The target was a peptidase M13 C-terminal domain-containing protein from Neoptera. Its site combined an exposed N-terminal strand with a largely hydrophobic surface formed by helices and bordered by loops.

Target sequence: MNIISEIPPGILNQPFFDSDRPKYMNYGAMGYVIGHEIIHGFDDMGKQYDKDGNLFDWWEPASNKSFHEKAQCIVQQYANLTNEKINMTLNGINTQGENIADNGGIKLAYIAYQKWLQRNKVEPQLPGLKFTPQQLFWIAAASNWCSKVRPEMEKLAIMNDFHSPNYYRVIVPFINSGYFAKDFNCPLGSKMNPKYKCRVW

The starting design was a 78-residue minibinder: QSSLDIEIEVIGKTDKKIVYRMRFKTKNGQKYVLDFIFYPDKNSAQIEILVKNGKGIKVSRKELVEILQAIIEVLEKL

Co-folded model of the target and the binder:
């Protein structure tokens, strides 16, 4: 059985020909997408195993129940997100697979970058910028989803796309990670550091 | 400190694609194969997970982090 995940050219074009590219770019931008595809591949494998409900055995029975409960947190969290400009709420059920992959992927990429920093201790600072390596990671990850979309196209995306709109693909995984709020010193209760966060992976 | 044994082999190379076969062995002895397929002319890639049975494969977050690092390191060498 082969599980195939694709990495589009837009993510890969910028870093491949420059061996001096900062690691926060590789781990933030590419690592987010690669992490998303890794989570997606293993989630798809778990869903495909058993028509009789034995899919849960591939995750231990306690882990499978815990996964379902954590997935419901994601479903409800995204279902309560409304784009007020077009007065449309996200479909938490239809987007849950992609939302779980987003939340898991950014977390994997962040942890991988921290491990790289621990081994190598110092990342070269960008001239004229006063950001920590961790802050630069988040900035690089967010740059993947910089877009401006006409309201009509966003309505169609919410109705038909299995992905959440780009804004929520940044904001919600960053919130849920907890690491973003720590790295930017966001007070508990602020927009980027609410008390209630979802964790699946 | 690695929780995976990782072996990487180039199993195919043409002008249009390079196939990196990554073989993983967990500390519990579970084995799986991931092919990372790079398309130089398109600057795009695929991840293909090759699973014979699929049942009983347990992957921790730490192991997923190691898989991600291995893929990034391949990309950095391209």
């Amino acid at each position: 059985m082969n599980i195939i995940s694709e990495i589009p050219p837009g993510i890969l074009n910028q870093p491949f020909f420059d061996s001096d590219r900062p690691k926060y770019m590789n781990y933030g931008a590419m690592g987010y997408v690669i992490g998303h595809e890794i989570i997606h591949g293993f989630d798809d494998m778990g869903k495909q195993y058993d028509k009789d409900g034995n899919l849960f055995d591939w995750w231990e029975p306690a882990s499978n129940k815990s996964f379902h409960e954590k997935a419901q947190c994601i479903v409800q969290q995204y279902a309560n997100l409304t784009n007020e400009k077009i007065n449309m709420t996200l479909n938490g059920i239809n987007t849950q697979g992609e939302n779980i992959a987003d939340n898991g992927g950014i977390k994997l990429a962040y942890i991988a970058y921290q491990k790289w920093l621990q081994r190598n201790k110092v990342e070269p600072q960008l001239p004229g910028l006063k950001f920590t390596p961790q802050q630069l990671f988040w900035i690089a990850a967010a740059s993947n989803w910089c877009s401006k979309v006409r309201p009509e196209m966003e309505k169609l995306a919410i109705m038909n796309d299995f992905h959440s709109p780009n804004y929520y693909r940044v904001i919600v995984p960053f919130i849920n990670s907890g690491y973003f709020a720590k790295d930017f010193n966001c007070p508990l209760g602020s927009k980027m550091n609410p008390k209630y966060k979802c964790r699946v992976w | 400190q690695s929780s995976l044994d990782i072996e990487i082999e180039v199993i195919g190379k043409t002008d249009k694609k390079i196939v990196y076969r990554m073989r993983f062995k967990t500390k519990n002895g579970q084995k799986y194969v991931l092919d990372f397929i790079f398309y130089p002319d398109k600057n795009s890639a695929q991840i293909e997970i090759l699973v014979k049975n699929g049942k009983g494969i347990k992957v921790s977050r730490k192991e997923l982090v190691e898989i991600l690092q291995a893929i990034i390191e391949v990309l950095e060498k391209l």

The binder's fourth strand paired with the target's strand, Met1 to Ile7, while its helix lay across target residues including Ile38, Phe42 and Leu108. All structures and binding outcomes here were computed, not measured. Each step applied mutations to the incumbent, the best design so far, and was judged against it.

## Step 1: N53V/G54Y/L68Y

Binder Asn53 had no steady contact, Gly54's backbone hydrogen-bonded to target Tyr49, and helix residue Leu68 sat among target Tyr27, Ile38, Leu108 and Ala109. In this variant, the predicted interaction was weakened. Tyr68 reached the backbone of target Tyr27 and Gly31, but Tyr54 lost the loop's hydrogen bond and Val53 only grazed target Met45. Crowding at 68 or the lost bond may explain the result.

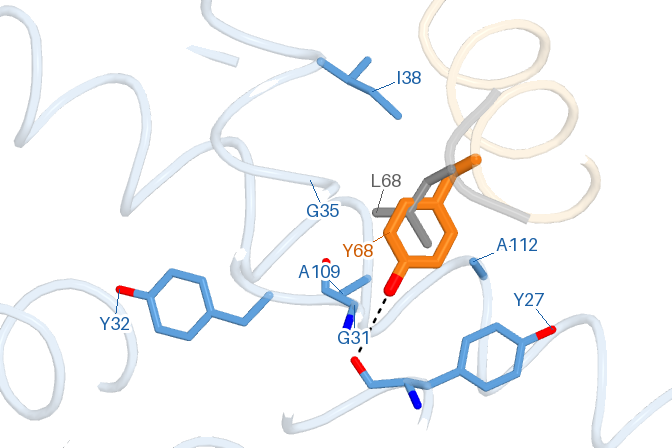
L68Y is shown with the old side chain gray, the new orange, and target residues including Tyr27, Gly31 and Ile38 blue. Throughout, dashed lines are the polar contacts of just the one model drawn; the text follows the consensus of the predictions, so the two can differ.

## Step 2: L64W/I71G/E76Q

On the binder's helix, Leu64 touched target Phe42, Leu108 and Trp201, Ile71 met target Ile34 and Ile38, and Glu76 salt-bridged target Lys23. The computed binding call was a large loss. Trp64 traded Trp201 for Ile38, Gly71 hardly reached Ile34, and Gln76 replaced the salt bridge with a hydrogen bond. Glycine removes packing surface and destabilizes helices, making it a plausible, though unisolated, cause.

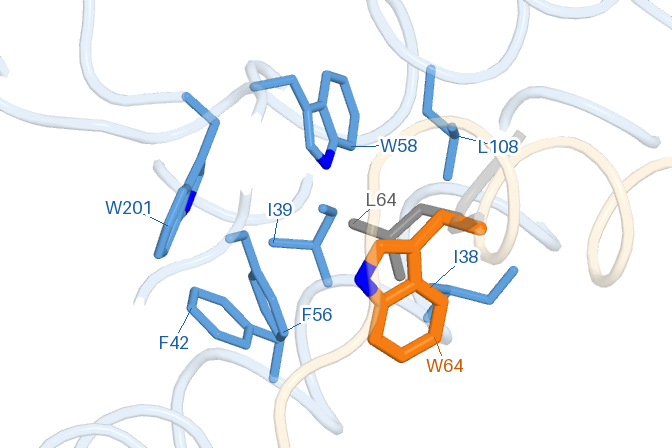
L64W is shown beside target Ile38, Phe42, Leu108 and Trp201.

## Step 3: K25E/R61V

Binder Lys25 had no steady contact. Arg61 hydrogen-bonded to target Trp201's backbone and lay near target Lys107, Ile111 and Arg199. With these mutations introduced, binding was predicted to improve, and both were carried forward. Val61 rested against Trp201, while Glu25 stayed off the interface. Removing a positive charge from beside two others probably helped, although the mutations were not tested separately.

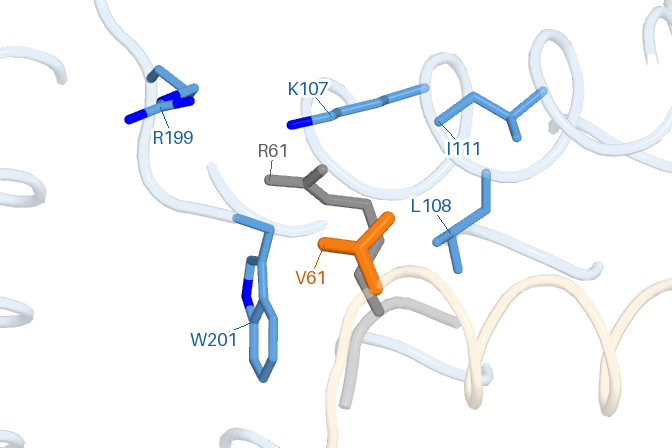
R61V is shown near target Lys107, Arg199 and Trp201.

## Step 4: L68K/I72Y

Binder Leu68 occupied a pocket lined by target Gly31, Ile34, Ile38, Leu108 and Ala109, and Ile72 touched target Tyr27 and Met30. With this pair, the modelled complex seemed far more loosely bound. The binder could not be placed reliably, so new contacts were unknown. Burying lysine's charge among nonpolar groups was a likely penalty.

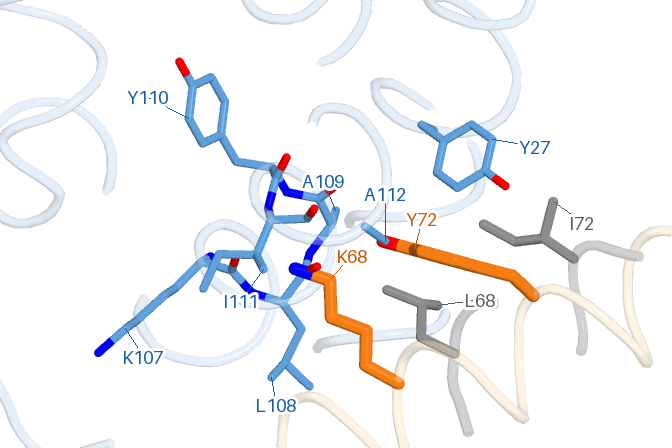
L68K/I72Y is overlaid on the incumbent's pose, near target Tyr27, Leu108 and Ala109.

## Step 5: K58F/L68K

Binder Lys58 only brushed target Ser63, while Leu68 filled its pocket. Were the binder to take on these mutations, the expected result would be a large loss of binding. Again, no dependable arrangement emerged. L68K was common to both steps, strengthening the inference that the pocket disfavored charge.

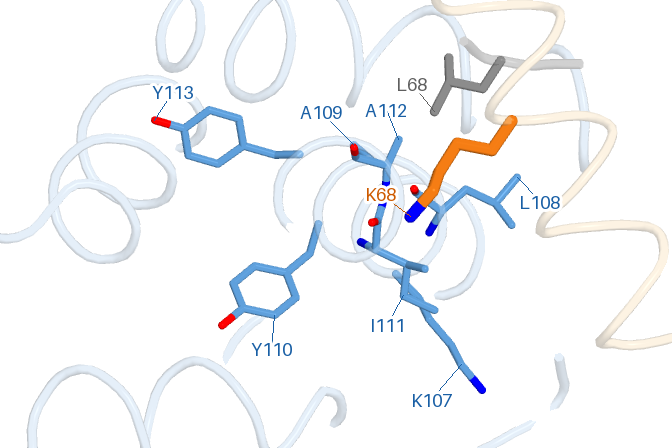
L68K is overlaid on the incumbent's pose, near target Leu108, Ala109 and Ala112.

## Step 6: K58N/L75Y

Binder Lys58 skimmed target Ser63, and Leu75 lay against target Leu12 and Met30. In this variant, the predicted interaction was preserved, and the incumbent stayed. Asn58 made no lasting contact, while Tyr75 kept leucine's partners and added target Phe17. This end of the helix apparently had room for a ring.

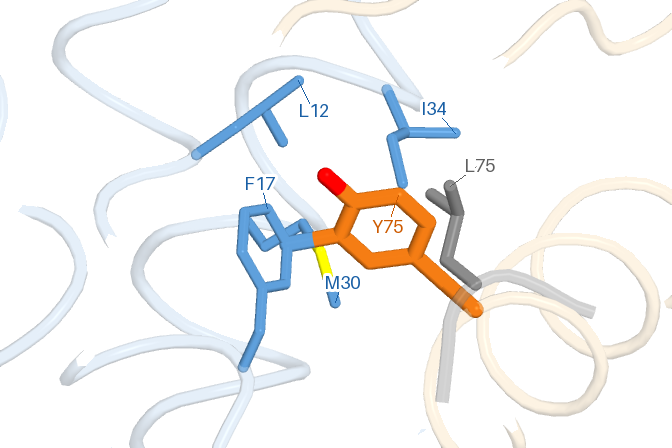
L75Y is shown with target Leu12, Phe17 and Met30.

## Step 7: N43D/Q69M

Binder Asn43 hydrogen-bonded to target Asn13, and Gln69 to the backbone of target Ala112. The computed binding call was a gain, and the variant became the incumbent. Asp43 bonded to the backbone of target Gly10 and Asn13, while Met69 stretched across target Ala112, Lys115 and Trp116. Binder Glu66 also gained a salt bridge to target Arg119. The new polar contacts, methionine's flexible nonpolar surface, or both could have helped.

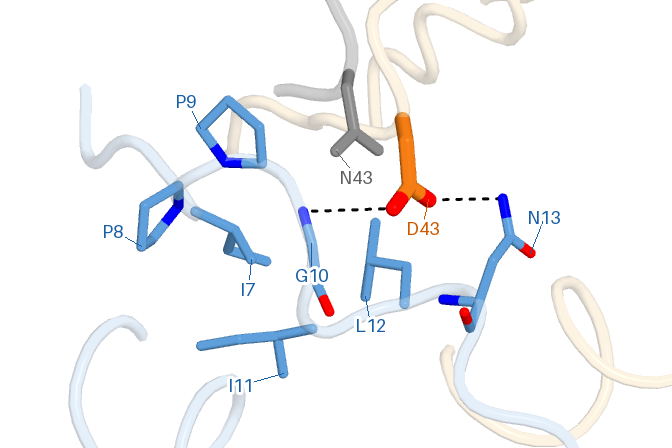
N43D is shown beside target Gly10, Leu12 and Asn13.

## Step 8: D43Y/I49T/L68W

Binder Asp43 held the target loop around Gly10, Ile49 touched target Gly41, Phe42 and Met45, and Leu68 sat in its pocket. With these mutations introduced, binding was predicted to weaken. Tyr43 lost the loop hydrogen bonds, Thr49 kept its strand pairing but left Met45, and Trp68 bonded to target Gly31's backbone while leaving target Leu108. As in step 1, an aromatic at 68 may have been too bulky, though the other mutations could share the blame.

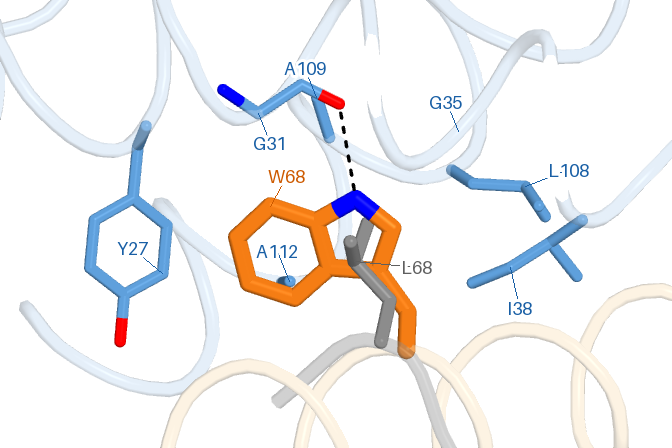
L68W is shown among target Tyr27, Gly31, Ile38 and Leu108.

## Step 9: Q46N/I47T

On the binder's fourth strand, Gln46 hydrogen-bonded to target Glu6, and Ile47 paired backbones with target Ser5. With these mutations, the modelled complex seemed much more loosely bound. Both bonds disappeared, as Asn46 grazed target Glu37 and Thr47 bonded to its backbone. The shorter side chains seem to have disturbed the pairing between the strands.

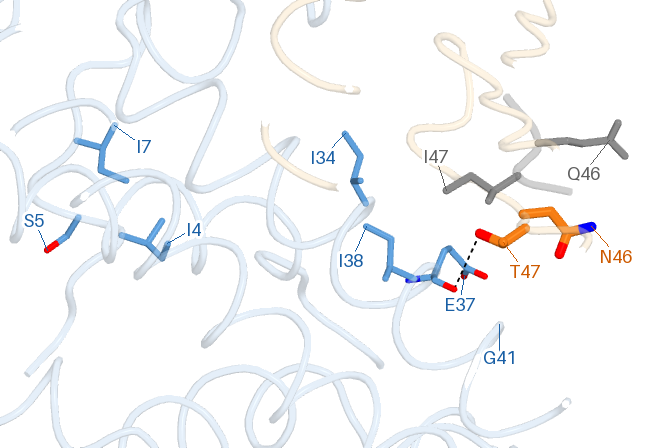
Q46N/I47T is shown near target Ser5, Ile7 and Glu37.

## Step 10: I49M/L50Y

Binder Ile49 paired with target Ile3 and touched target Gly41, Phe42 and Met45, while Leu50 met target Asn2. Were the binder to adopt this pair, the expected result would be a loss of binding. Both new residues kept those contacts, although binder Glu48 lost its hydrogen bond to Asn2. The contacts explained little, but methionine may suit a strand less well than beta-branched isoleucine.

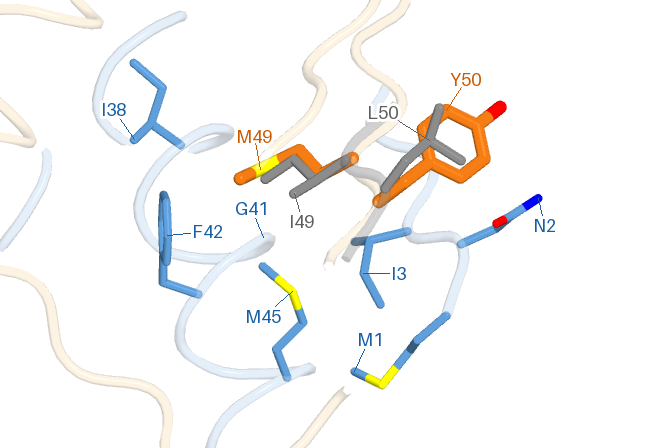
I49M/L50Y is shown with target Asn2, Ile3, Phe42 and Met45.

## Step 11: D43N/I47V

Binder Asp43 bonded to target Gly10 and Asn13, and Ile47 to target Ser5. In this variant, the predicted interaction was preserved, leaving the incumbent in place. Asn43 instead touched target Phe16, and Val47 met target Glu37 and Ile38. Backbone pairing was lost at binder positions 45 and 47, so the contacts did not readily explain the even result.

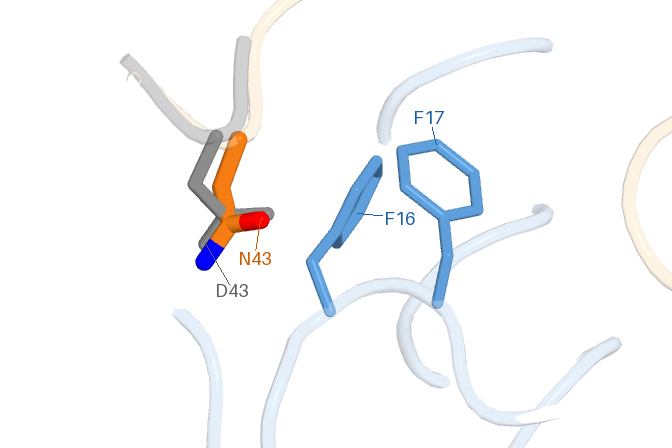
D43N is shown near target Phe16 and Phe17, with the old binder overlaid on the new pose.

## Step 12: I47V/I49P/M69Q

Binder Ile47 and Ile49 paired with target Ser5 and Ile3, and Met69 spanned target Ala112, Lys115 and Trp116. The computed binding call was a large loss. The binder shifted, both strand bonds vanished, and Gln69 reached only Ala112. Proline lacks the backbone NH used in strand pairing and was the likeliest cause, since Val47 and Gln69 had each been tolerated in other designs.

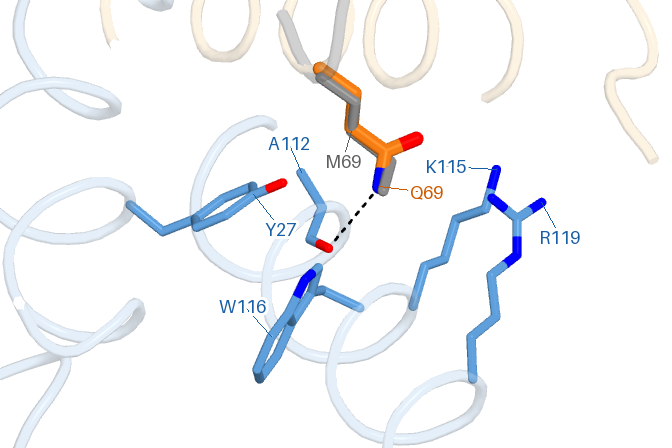
M69Q is shown beside target Ala112, Lys115 and Trp116.

## Step 13: N28F/I57P/E66D

Binder Asn28 had no steady contact, Ile57 brushed target Met45 and Trp58, and Glu66 salt-bridged target Lys115 and Arg119. With these mutations introduced, binding was predicted to improve, and all three were kept. Pro57 nestled against target Trp59 and Trp201, Asp66 retained only the Lys115 bridge, and Phe28 found no partner. Proline packs well against aromatic rings and may have stiffened this loop, but its contribution was not isolated.

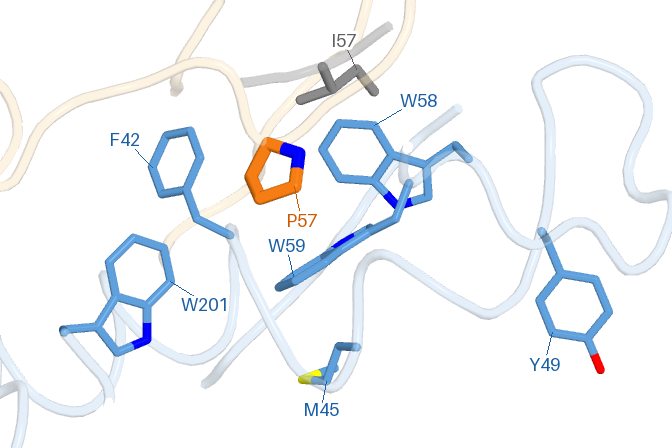
I57P is shown near target Trp58, Trp59 and Trp201.

## Step 14: E48V/L75I

Binder Glu48 hydrogen-bonded to target Asn2 and touched target Ile4, while Leu75 now met target Phe16, Phe17 and Met30. With this pair, the modelled complex seemed just as tightly bound, and the incumbent stayed. Val48 kept only Ile4, and Ile75 contacted target Leu12, Met30 and Ile34, apparently exchanging one hydrophobic patch for another.

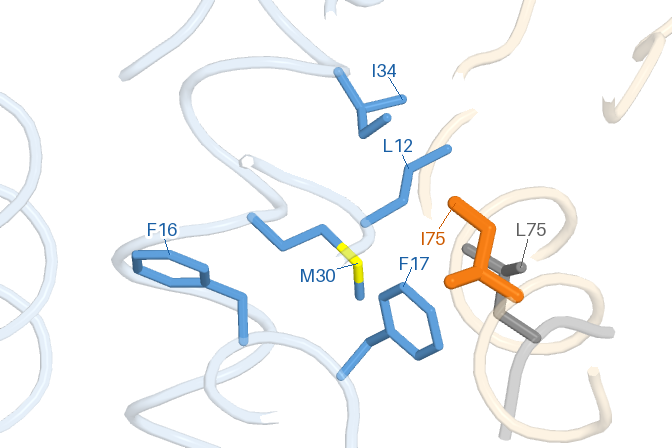
L75I is shown among target Leu12, Met30 and Ile34.

## Step 15: L50R/L75I

Binder Leu50 rested on target Asn2, and Leu75 on target Phe16, Phe17 and Met30. Were the binder to take on these mutations, the expected result would be no change in binding, so neither was kept. Arg50 added target Met1, and Ile75 repeated its exchange. Position 50 probably lay exposed enough to accept a charge.

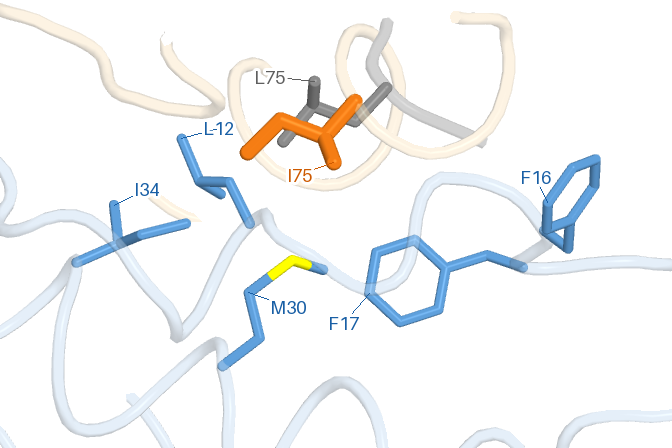
L75I is shown with target Leu12, Phe16, Phe17 and Met30.

## Step 16: L50F/E76R

Binder Leu50 touched target Asn2, while Glu76 salt-bridged target Lys23 and hydrogen-bonded to target Asn26. In this variant, the predicted interaction was preserved, and the incumbent remained. Neither new residue held a steady contact. The salt bridge may have been worth little, or new binder contacts with target Met45 may have compensated.

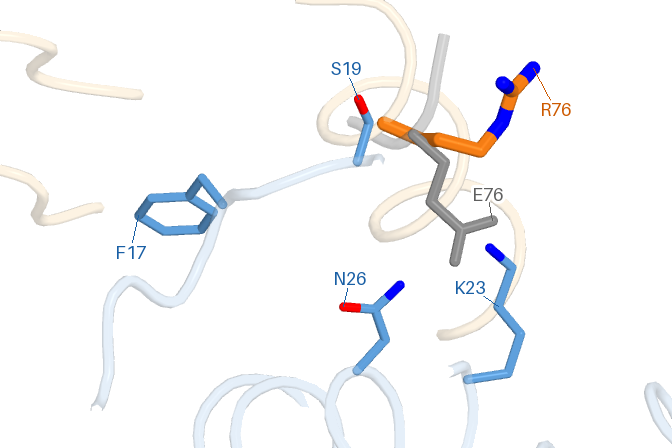
E76R is shown near target Lys23 and Asn26.

## Step 17: D43E/A45L

Binder Asp43 now touched target Pro15 and bonded to target Phe16's backbone, while Ala45 paired with target Ile7. The computed binding call was a loss. Glu43 touched Phe16 without the hydrogen bond, and Leu45 left Ile7 for target Ile34. Neighboring strand contacts also disappeared, suggesting that leucine's bulk displaced this end of the strand.

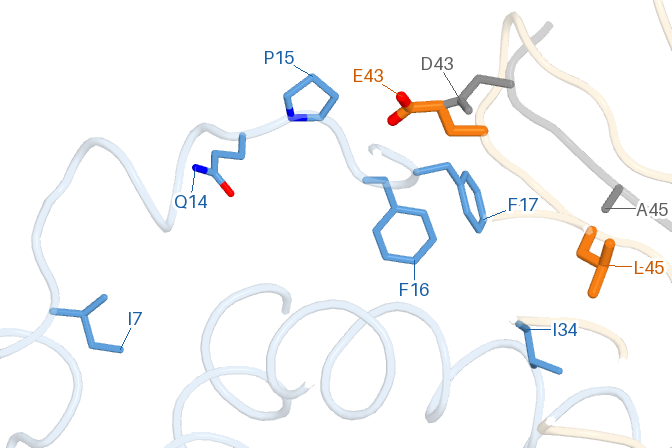
D43E/A45L is shown with target Ile7, Phe16 and Ile34.

## Step 18: D43R/I67V

Binder Asp43 lay against target Pro15 and Phe16, and Ile67 against target Phe42. With these mutations introduced, binding was predicted to stay about the same, and neither was kept. Arg43 hydrogen-bonded to target Leu12 and Asn13, while Val67 only grazed target Ile38. The target loop seemed able to accommodate either charge.

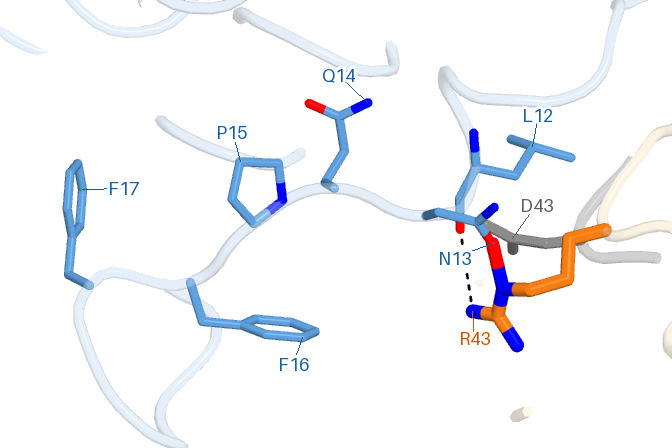
D43R is shown beside target Leu12, Asn13 and Phe16.

## What the predictions favored

The best design came from step 13 and carried K25E/N28F/N43D/I57P/R61V/E66D/Q69M. It was predicted to bind far better than the start, with a confidently modelled interface.

Final sequence: QSSLDIEIEVIGKTDKKIVYRMRFETKFGQKYVLDFIFYPDKDSAQIEILVKNGKGPKVSVKELVDILMAIIEVLEKL

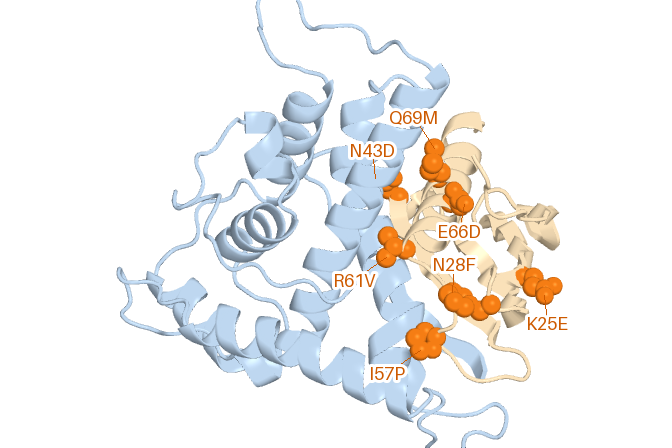
The final complex is shown with the target pale blue, the binder pale orange and the mutated side chains as orange spheres.

The predictions favored a binder strand whose positions 45, 47, 49 and 51 paired with target Ile7, Ser5, Ile3 and Met1, with a small side chain at 45 and beta-branched hydrophobics at 47 and 49. Alongside it, they favored an aliphatic helix face at binder positions 64, 65, 68, 71 and 72, centered on leucine at 68.

Predicted gains came with an uncharged valine at 61 beside the target's positive patch, methionine at 69 against target Trp116, and a loop proline at 57 against target tryptophans, though each arrived with other mutations. Binder positions 43, 48, 50 and 76 tolerated some variety, and 75 accepted several hydrophobic shapes.

The changes to avoid, all judged in combinations, were charge or large rings at 68, glycine in the helix's contact face, bulk at 45, shorter polar residues at 46 and 47, and proline in the paired strand.